Design review of an antibody Fv against a plasmid stabilization system protein

The starting design is an antibody Fv that sits along an N-terminal strand of its target, a plasmid stabilization system protein from Actinomycetes, possibly a single domain of it. All structures and changes in binding here are predictions, not measurements.

Target sequence: MSCEIELRPAALRALKRVDRQDQPRIQGAIALLAADPRPPGAKALQGCDALRIRVGDYRTIYTVQDNRLLVIVVTLGHRREVDR

Starting design: VH: EVQLVESGGGLVQPKGSLKLSCAASGFTFSKYYMNWVRQAPGKGLEWVARIESKSDNYVTYYADSVKDRFTISRDDSQSMLYLQMNNLKTEDTAMYYCVRAPRSYWGQGTSVTVSS VL: DIQMTQSPASLSASVGETVTITCRASGNIFNSLAWFQQKQGKSPQLLVYNANNLADGVPSRFSGSGSGTQYSLKINSLQPEDFGSYYCQHNVVLPPTFGGGTKLEIK

Numbering is sequential along each chain. Binder residues carry VH or VL, and all others are the target's.

VL Ser32, VL Asn50, VL Val92 and VH Arg103 hydrogen-bond along the stretch from Ser2 to Leu7. Beside it, VL Phe30 rests on a largely hydrophobic patch of Ile5, Leu7, Leu15, Gln27 and Ile30. VH meets the charged side of the site, where VH Arg50 pairs with Glu6, VH Asp56 pairs with Arg68, and VH Tyr33 leans on Arg68.

1. Benchmarked against the starting design, the mutant with VL serine 32 to tryptophan ranks far lower for predicted binding. The serine hydrogen-bonds to the Ile5 backbone, whereas the mutant has no reliable pose. An indole is probably too bulky so close to the strand.

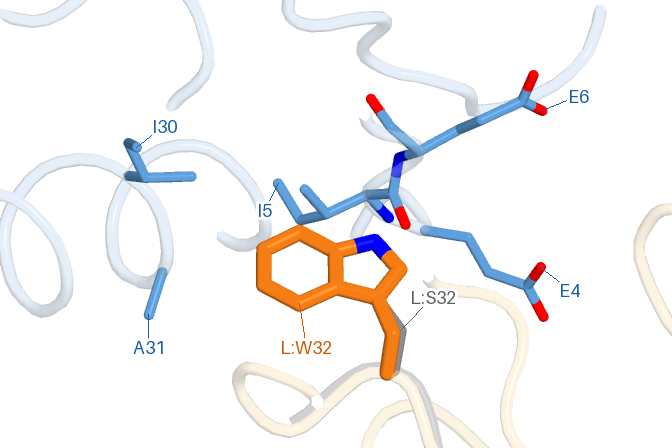
VL serine 32 to tryptophan, overlaid on the earlier pose near Glu4, Ile5 and Glu6, with the old side chain gray, the new one orange and target residues blue. Dashes in these pictures mark polar contacts in a single prediction; the discussion ignores those that don't recur across predictions.

2. The mutant combining VH glutamate 52 to methionine, VH aspartate 56 to glutamate and VL phenylalanine 30 to asparagine is expected to bind much less avidly. It cannot be placed with confidence. Removing the ring from the hydrophobic patch could outweigh relieving the like-charge approach of VH Glu52 to Glu6, but the replacements cannot be judged separately.

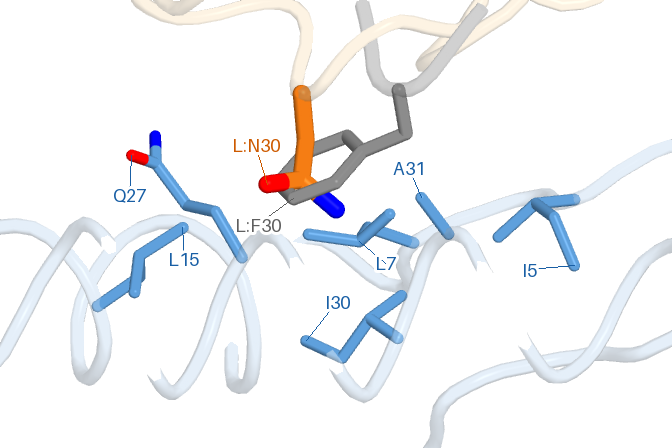
VL phenylalanine 30 to asparagine, with Ile5, Leu7, Leu15, Gln27 and Ile30.

3. Modeling suggests that VH arginine 50 to methionine, VL serine 32 to proline and VL asparagine 50 to aspartate together loosen binding sharply. No dependable pose emerges. The original residues supply the Glu6 salt bridge and hydrogen bonds to Ser2, Cys3 and Ile5, and losing any of these could matter.

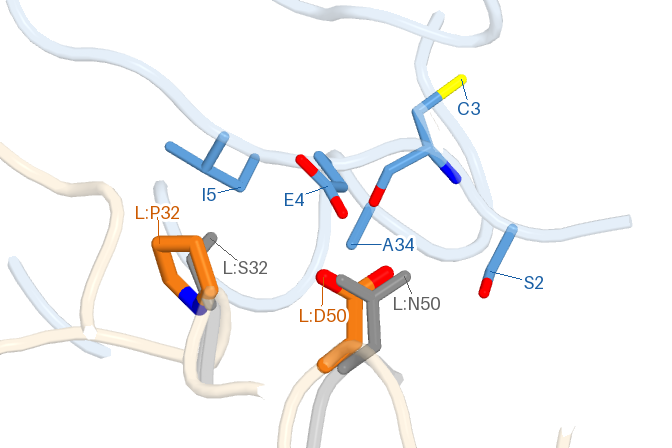
VL asparagine 50 to aspartate and VL serine 32 to proline, overlaid on the earlier pose near Ser2, Cys3, Glu4 and Ile5.

4. Evaluating VH tyrosine 33 to phenylalanine suggests better predicted binding, and this becomes the working design. The CDR-H1 ring keeps Arg68 and adds Leu70 and Ile72, hydrophobic neighbors that plausibly prefer it without a hydroxyl. VH Glu52 also gains a salt bridge to Arg8, and VH Arg50 no longer sits near the like-charged Arg68.

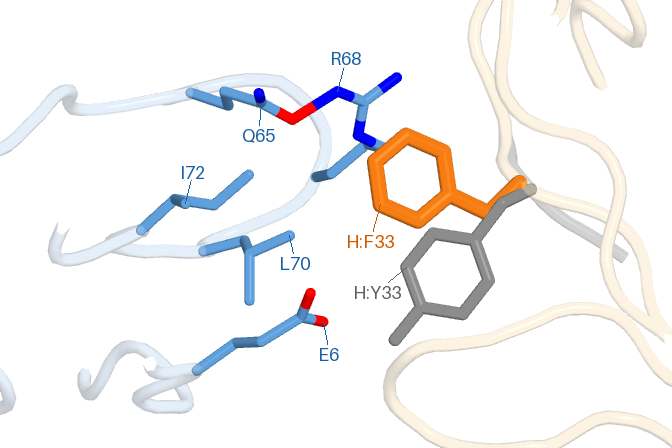
VH tyrosine 33 to phenylalanine, with Arg68, Leu70 and Ile72.

5. I'd call VH arginine 50 to tyrosine a heavy loser for predicted binding. The arginine pairs with Glu6, despite lying near Arg8, and the mutant's placement is uncertain. A neutral ring cannot replace that salt bridge, which this design seems to need.

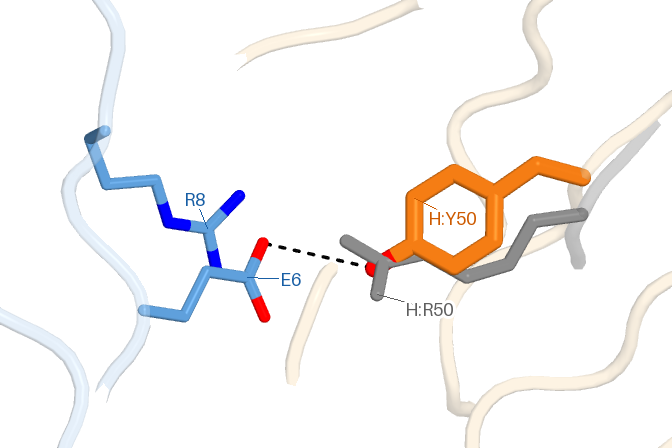
VH arginine 50 to tyrosine, with Glu6 and Arg8.

6. Against the working design, VH aspartate 56 to asparagine, VL phenylalanine 30 to tryptophan and VL asparagine 31 to leucine together rank higher for predicted binding, and all three carry forward. VH Asn56 trades the Arg68 salt bridge for a hydrogen bond to Gln65, while CDR-H1 contacts move from Arg68 toward Asp66 and Asn67. VL Trp30 covers Leu7, Leu15, Gln27 and Ile30, and VL residue 31 has no stable contact before or after. The gain belongs to the set.

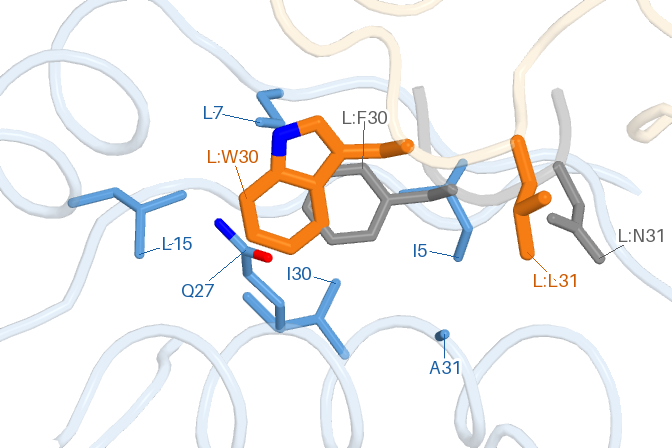
VL phenylalanine 30 to tryptophan and VL asparagine 31 to leucine, with Leu7, Leu15, Gln27 and Ile30.

7. The VH serine 55 to threonine mutant is predicted to bind about as well as the working design and is not kept. Both hydroxyls hydrogen-bond to Asp66. Threonine adds some packing there, and VH Arg103 gains a salt bridge to Glu4, without evident benefit.

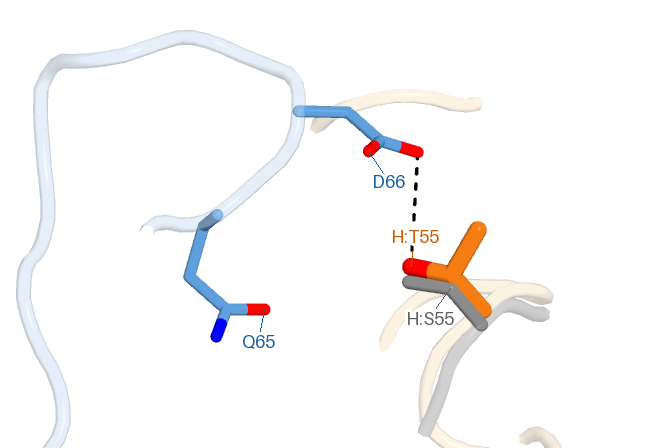
VH serine 55 to threonine, with Gln65 and Asp66.

8. The modeled complex suggests that VL valine 93 to alanine leaves binding essentially unchanged, so the valine stays. It rests on Leu7, whereas alanine only grazes Leu7 and Leu12. Either this CDR-L3 contact contributes little, or a new one between VL Trp30 and Gln23 compensates.

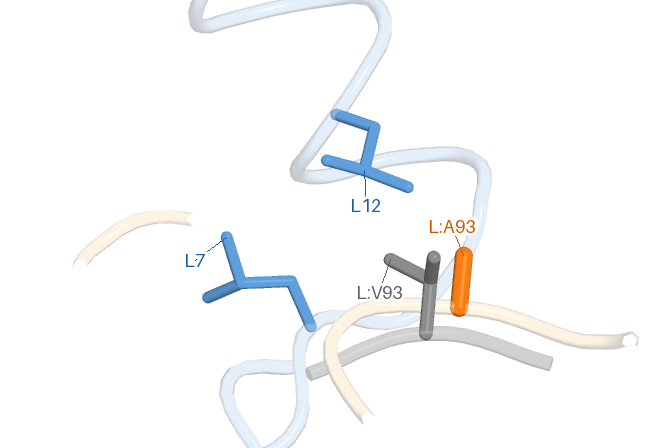
VL valine 93 to alanine, with Leu7 and Leu12.

9. For VH tyrosine 32 to serine, the calculation points to much poorer binding. Serine hydrogen-bonds to Asp66 but gives up the ring's packing on Asn67, and VH Lys31 and VH Pro102 lose Asn67 too. The new bond apparently cannot make up for releasing that residue.

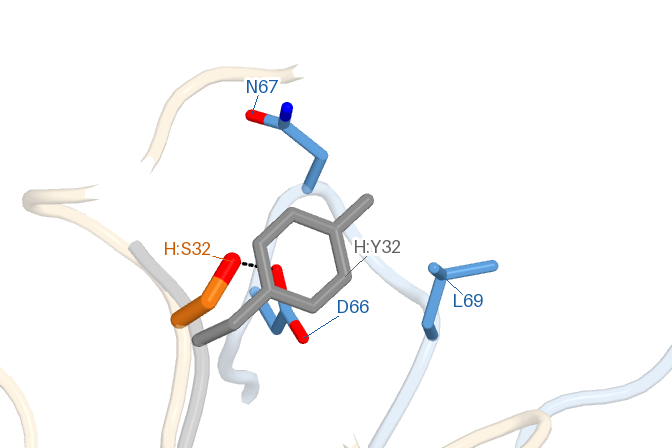
VH tyrosine 32 to serine, with Asp66 and Asn67.

10. I'd count VH arginine 103 to alanine as a large predicted loss. The CDR-H3 arginine hydrogen-bonds to the Ser2 backbone, bonds to Glu4 through its own backbone and lies against Leu69. Alanine merely brushes Glu4, and CDR-H1 loses Asn67. The long side chain probably helps seat the loop.

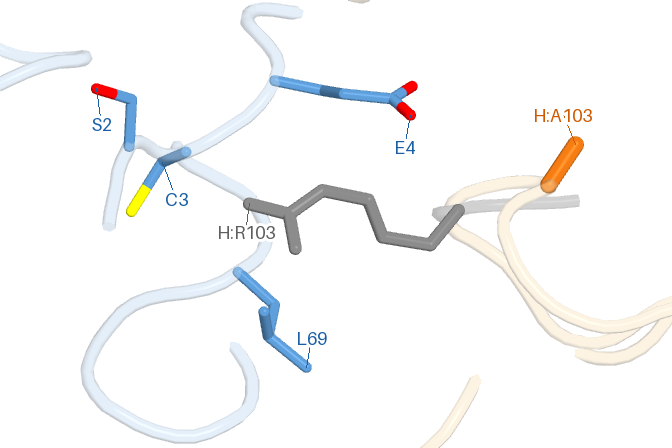
VH arginine 103 to alanine, with Ser2, Glu4 and Leu69.

11. Compared with the working design, VH phenylalanine 33 to valine ranks far lower in predicted binding. Valine loses Leu70 and Ile72 and scarcely reaches Arg68, while VH Lys31 lets go of Asp66 and Asn67. Hydrophobicity without reach seems insufficient here.

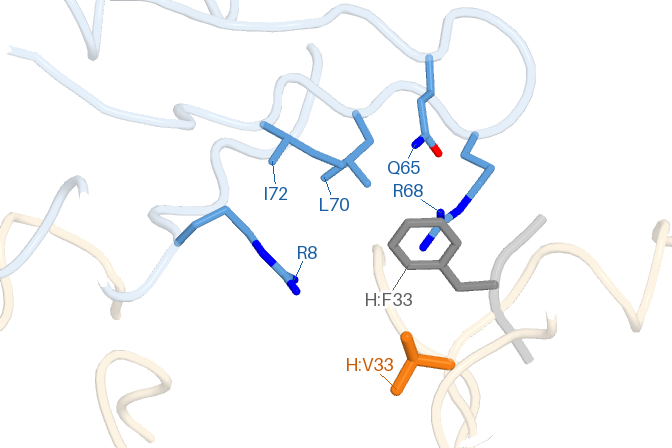
VH phenylalanine 33 to valine, with Arg68, Leu70 and Ile72.

12. The mutant with VL tyrosine 49 to phenylalanine and VL proline 96 to tryptophan is expected to bind more avidly, and becomes the working design. Framework residue VL 49 lies against Glu4 with either ring, and VL residue 96 makes no lasting target contact in either form. VH Phe33 gains Gln65 while VL Trp30 loses Leu7, so the contacts do not explain the improvement.

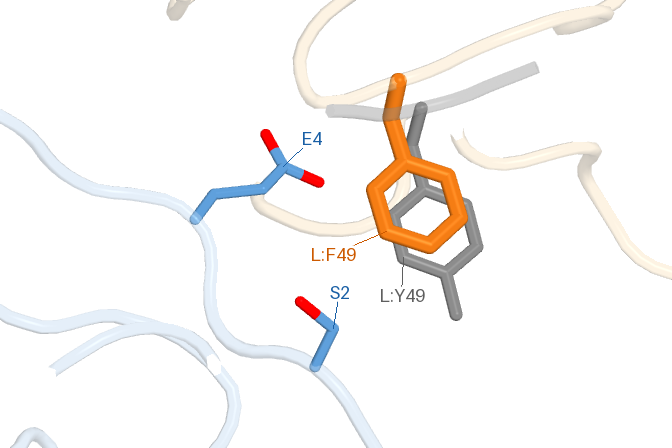
VL tyrosine 49 to phenylalanine, with Ser2 and Glu4.

13. Modeling suggests that VH phenylalanine 33 to arginine tightens binding, and it carries forward. Packing on Gln65, Leu70 and Ile72 gives way to a salt bridge with Glu6. The pose shifts, bringing VH Lys31 and VH Tyr32 onto Arg68 and VL Trp30 back onto Leu7. Unlike valine, arginine has the length and charge to reach another partner, which likely repays the lost ring.

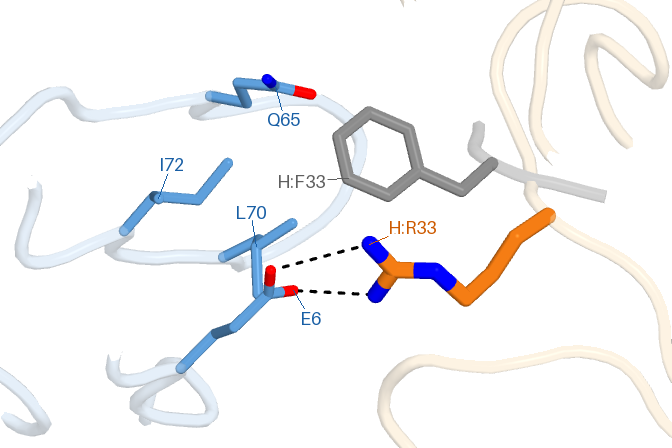
VH phenylalanine 33 to arginine, with Glu6, Gln65, Leu70 and Ile72.

14. Taken together, VH serine 104 to phenylalanine, VL leucine 31 to isoleucine and VL asparagine 50 to aspartate give far poorer predicted binding. No trustworthy pose results. In the working design, VH Ser104 skims Glu4, VL Leu31 touches Gln27, and VL Asn50 hydrogen-bonds to the Cys3 and Ile5 backbone. Aspartate would remove a donor and put negative charge beside Glu4, a plausible cause that this mutant does not isolate.

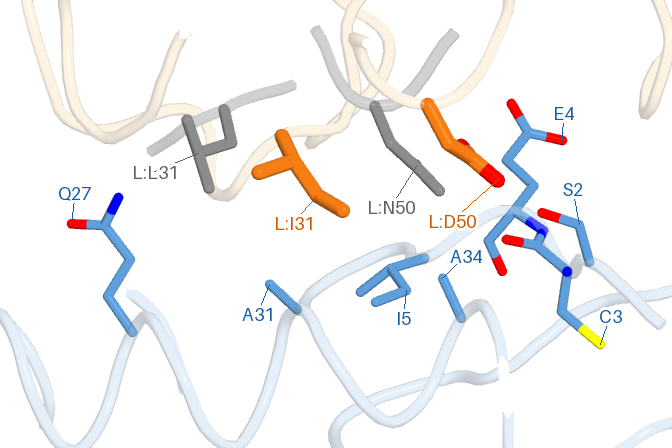
VL asparagine 50 to aspartate and VL leucine 31 to isoleucine, with Cys3, Glu4, Ile5 and Gln27.

15. I'd call VH tyrosine 32 to leucine with VL tryptophan 30 to leucine a major setback for predicted binding. VH Leu32 loses the ring's hold on Arg68. VL Trp30 spans Leu7, Leu12, Leu15, Lys16 and Gln23, with a backbone hydrogen bond to Gln27, but leucine reaches only Leu7 and Gln27. The pose shifts, and either loss could be responsible.

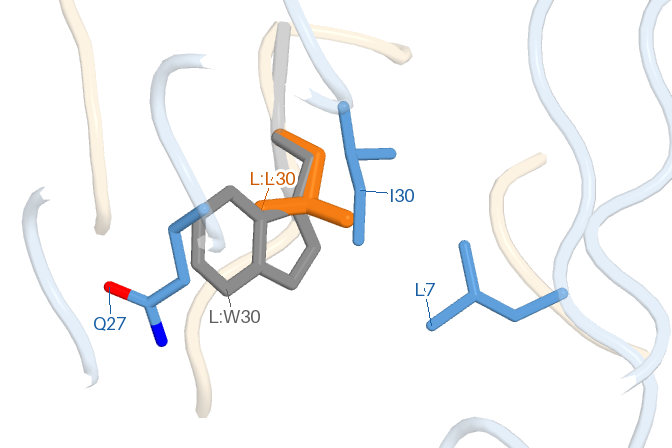
VL tryptophan 30 to leucine near Leu7, Gln27 and Ile30, with the old binder overlaid on the new pose.

16. Benchmarked against the working design, VH tyrosine 32 to aspartate ranks about equal for predicted binding and is not adopted. A salt bridge to Arg68 replaces packing on the same residue, apparently an even trade. Serine fared badly here in an earlier pose, so what may matter is holding the Asn67–Arg68 segment, by ring or by charge.

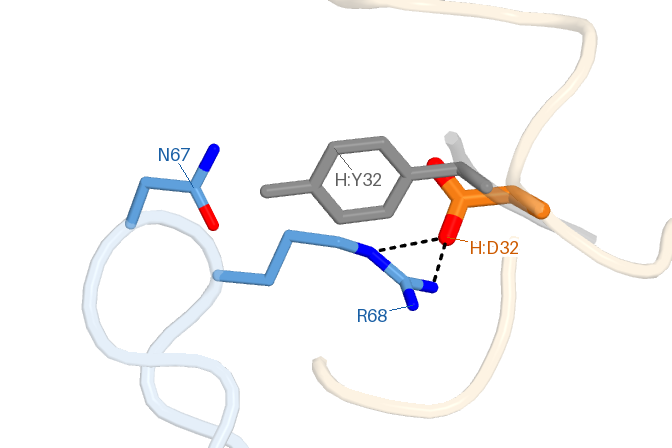
VH tyrosine 32 to aspartate, with Asn67 and Arg68.

17. The mutant with VH proline 102 to isoleucine and VL phenylalanine 49 to tyrosine is predicted to bind far less avidly. Isoleucine adds Asp66 and Leu69 to proline's contacts with Glu4 and Leu70, while VL Tyr49 keeps Glu4 but loses Ser2. The pose shifts, CDR-H1 leaves Arg68, and VL Trp30 loses Leu12. Proline may help shape CDR-H3, though the two effects are not separated.

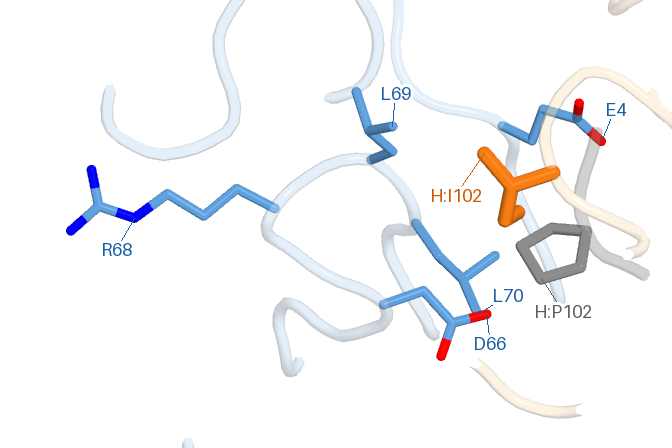
VH proline 102 to isoleucine, with Glu4, Asp66, Leu69 and Leu70.

18. The modeled complex suggests that VL tryptophan 30 to leucine alone greatly loosens binding. Leucine again reaches only Leu7 and Gln27, abandoning Leu12, Leu15, Lys16 and Gln23. The pose shifts, and new polar contacts, including VH Arg50 with Glu6, do not compensate. This replacement could by itself account for mutant 15, and it argues that the patch needs a broad aromatic side chain.

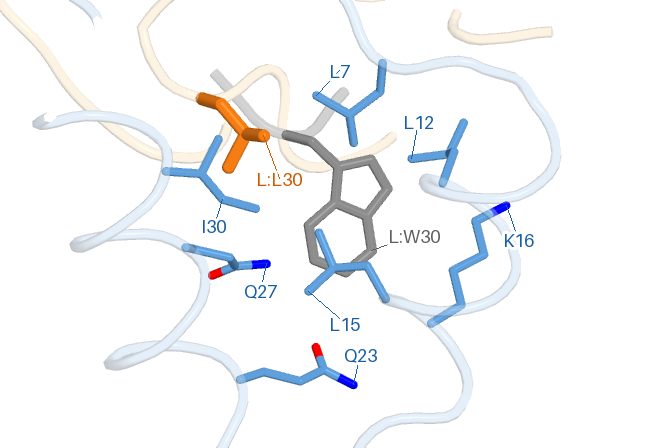
VL tryptophan 30 to leucine, with Leu7, Leu12, Leu15, Lys16, Gln23 and Gln27.

The best design overall is mutant 13, which has a confidently modeled interface and far better predicted binding than the start. It carries VH Arg33, VH Asn56, VL Trp30, VL Leu31, VL Phe49 and VL Trp96.

Final design: VH: EVQLVESGGGLVQPKGSLKLSCAASGFTFSKYRMNWVRQAPGKGLEWVARIESKSNNYVTYYADSVKDRFTISRDDSQSMLYLQMNNLKTEDTAMYYCVRAPRSYWGQGTSVTVSS VL: DIQMTQSPASLSASVGETVTITCRASGNIWLSLAWFQQKQGKSPQLLVFNANNLADGVPSRFSGSGSGTQYSLKINSLQPEDFGSYYCQHNVVLPWTFGGGTKLEIK

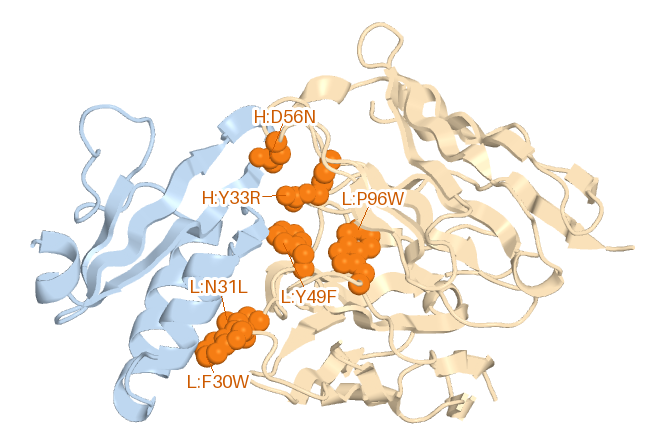
The final complex, with the target pale blue, the binder pale orange and side chains that differ from the start as orange spheres.

The predictions favor a large aromatic at VL 30, covering Leu7 and the helical surface around Leu12, Leu15 and Gln27. They also favor a positive charge facing Glu6, supplied by VH Arg50 at first and VH Arg33 in the final design. Phenylalanine against Leu70 and Ile72 is the next best choice tried at VH 33, and tyrosine or aspartate at VH 32 can engage Arg68.

Along the N-terminal stretch, the models favor keeping the hydrogen bonds of VH Arg103. VL Asn50 and VH Pro102 also look worth keeping, although each was changed only alongside other residues. VH 55 and VL 93 tolerate the modest replacements tried.

The predictions argue against bulk at VL 32, trading away the Glu6 salt bridge, and shrinking VL 30, VH 32, VH 33 or VH 103 without providing an equally useful interaction. Added contacts that displace these anchors are not expected to help.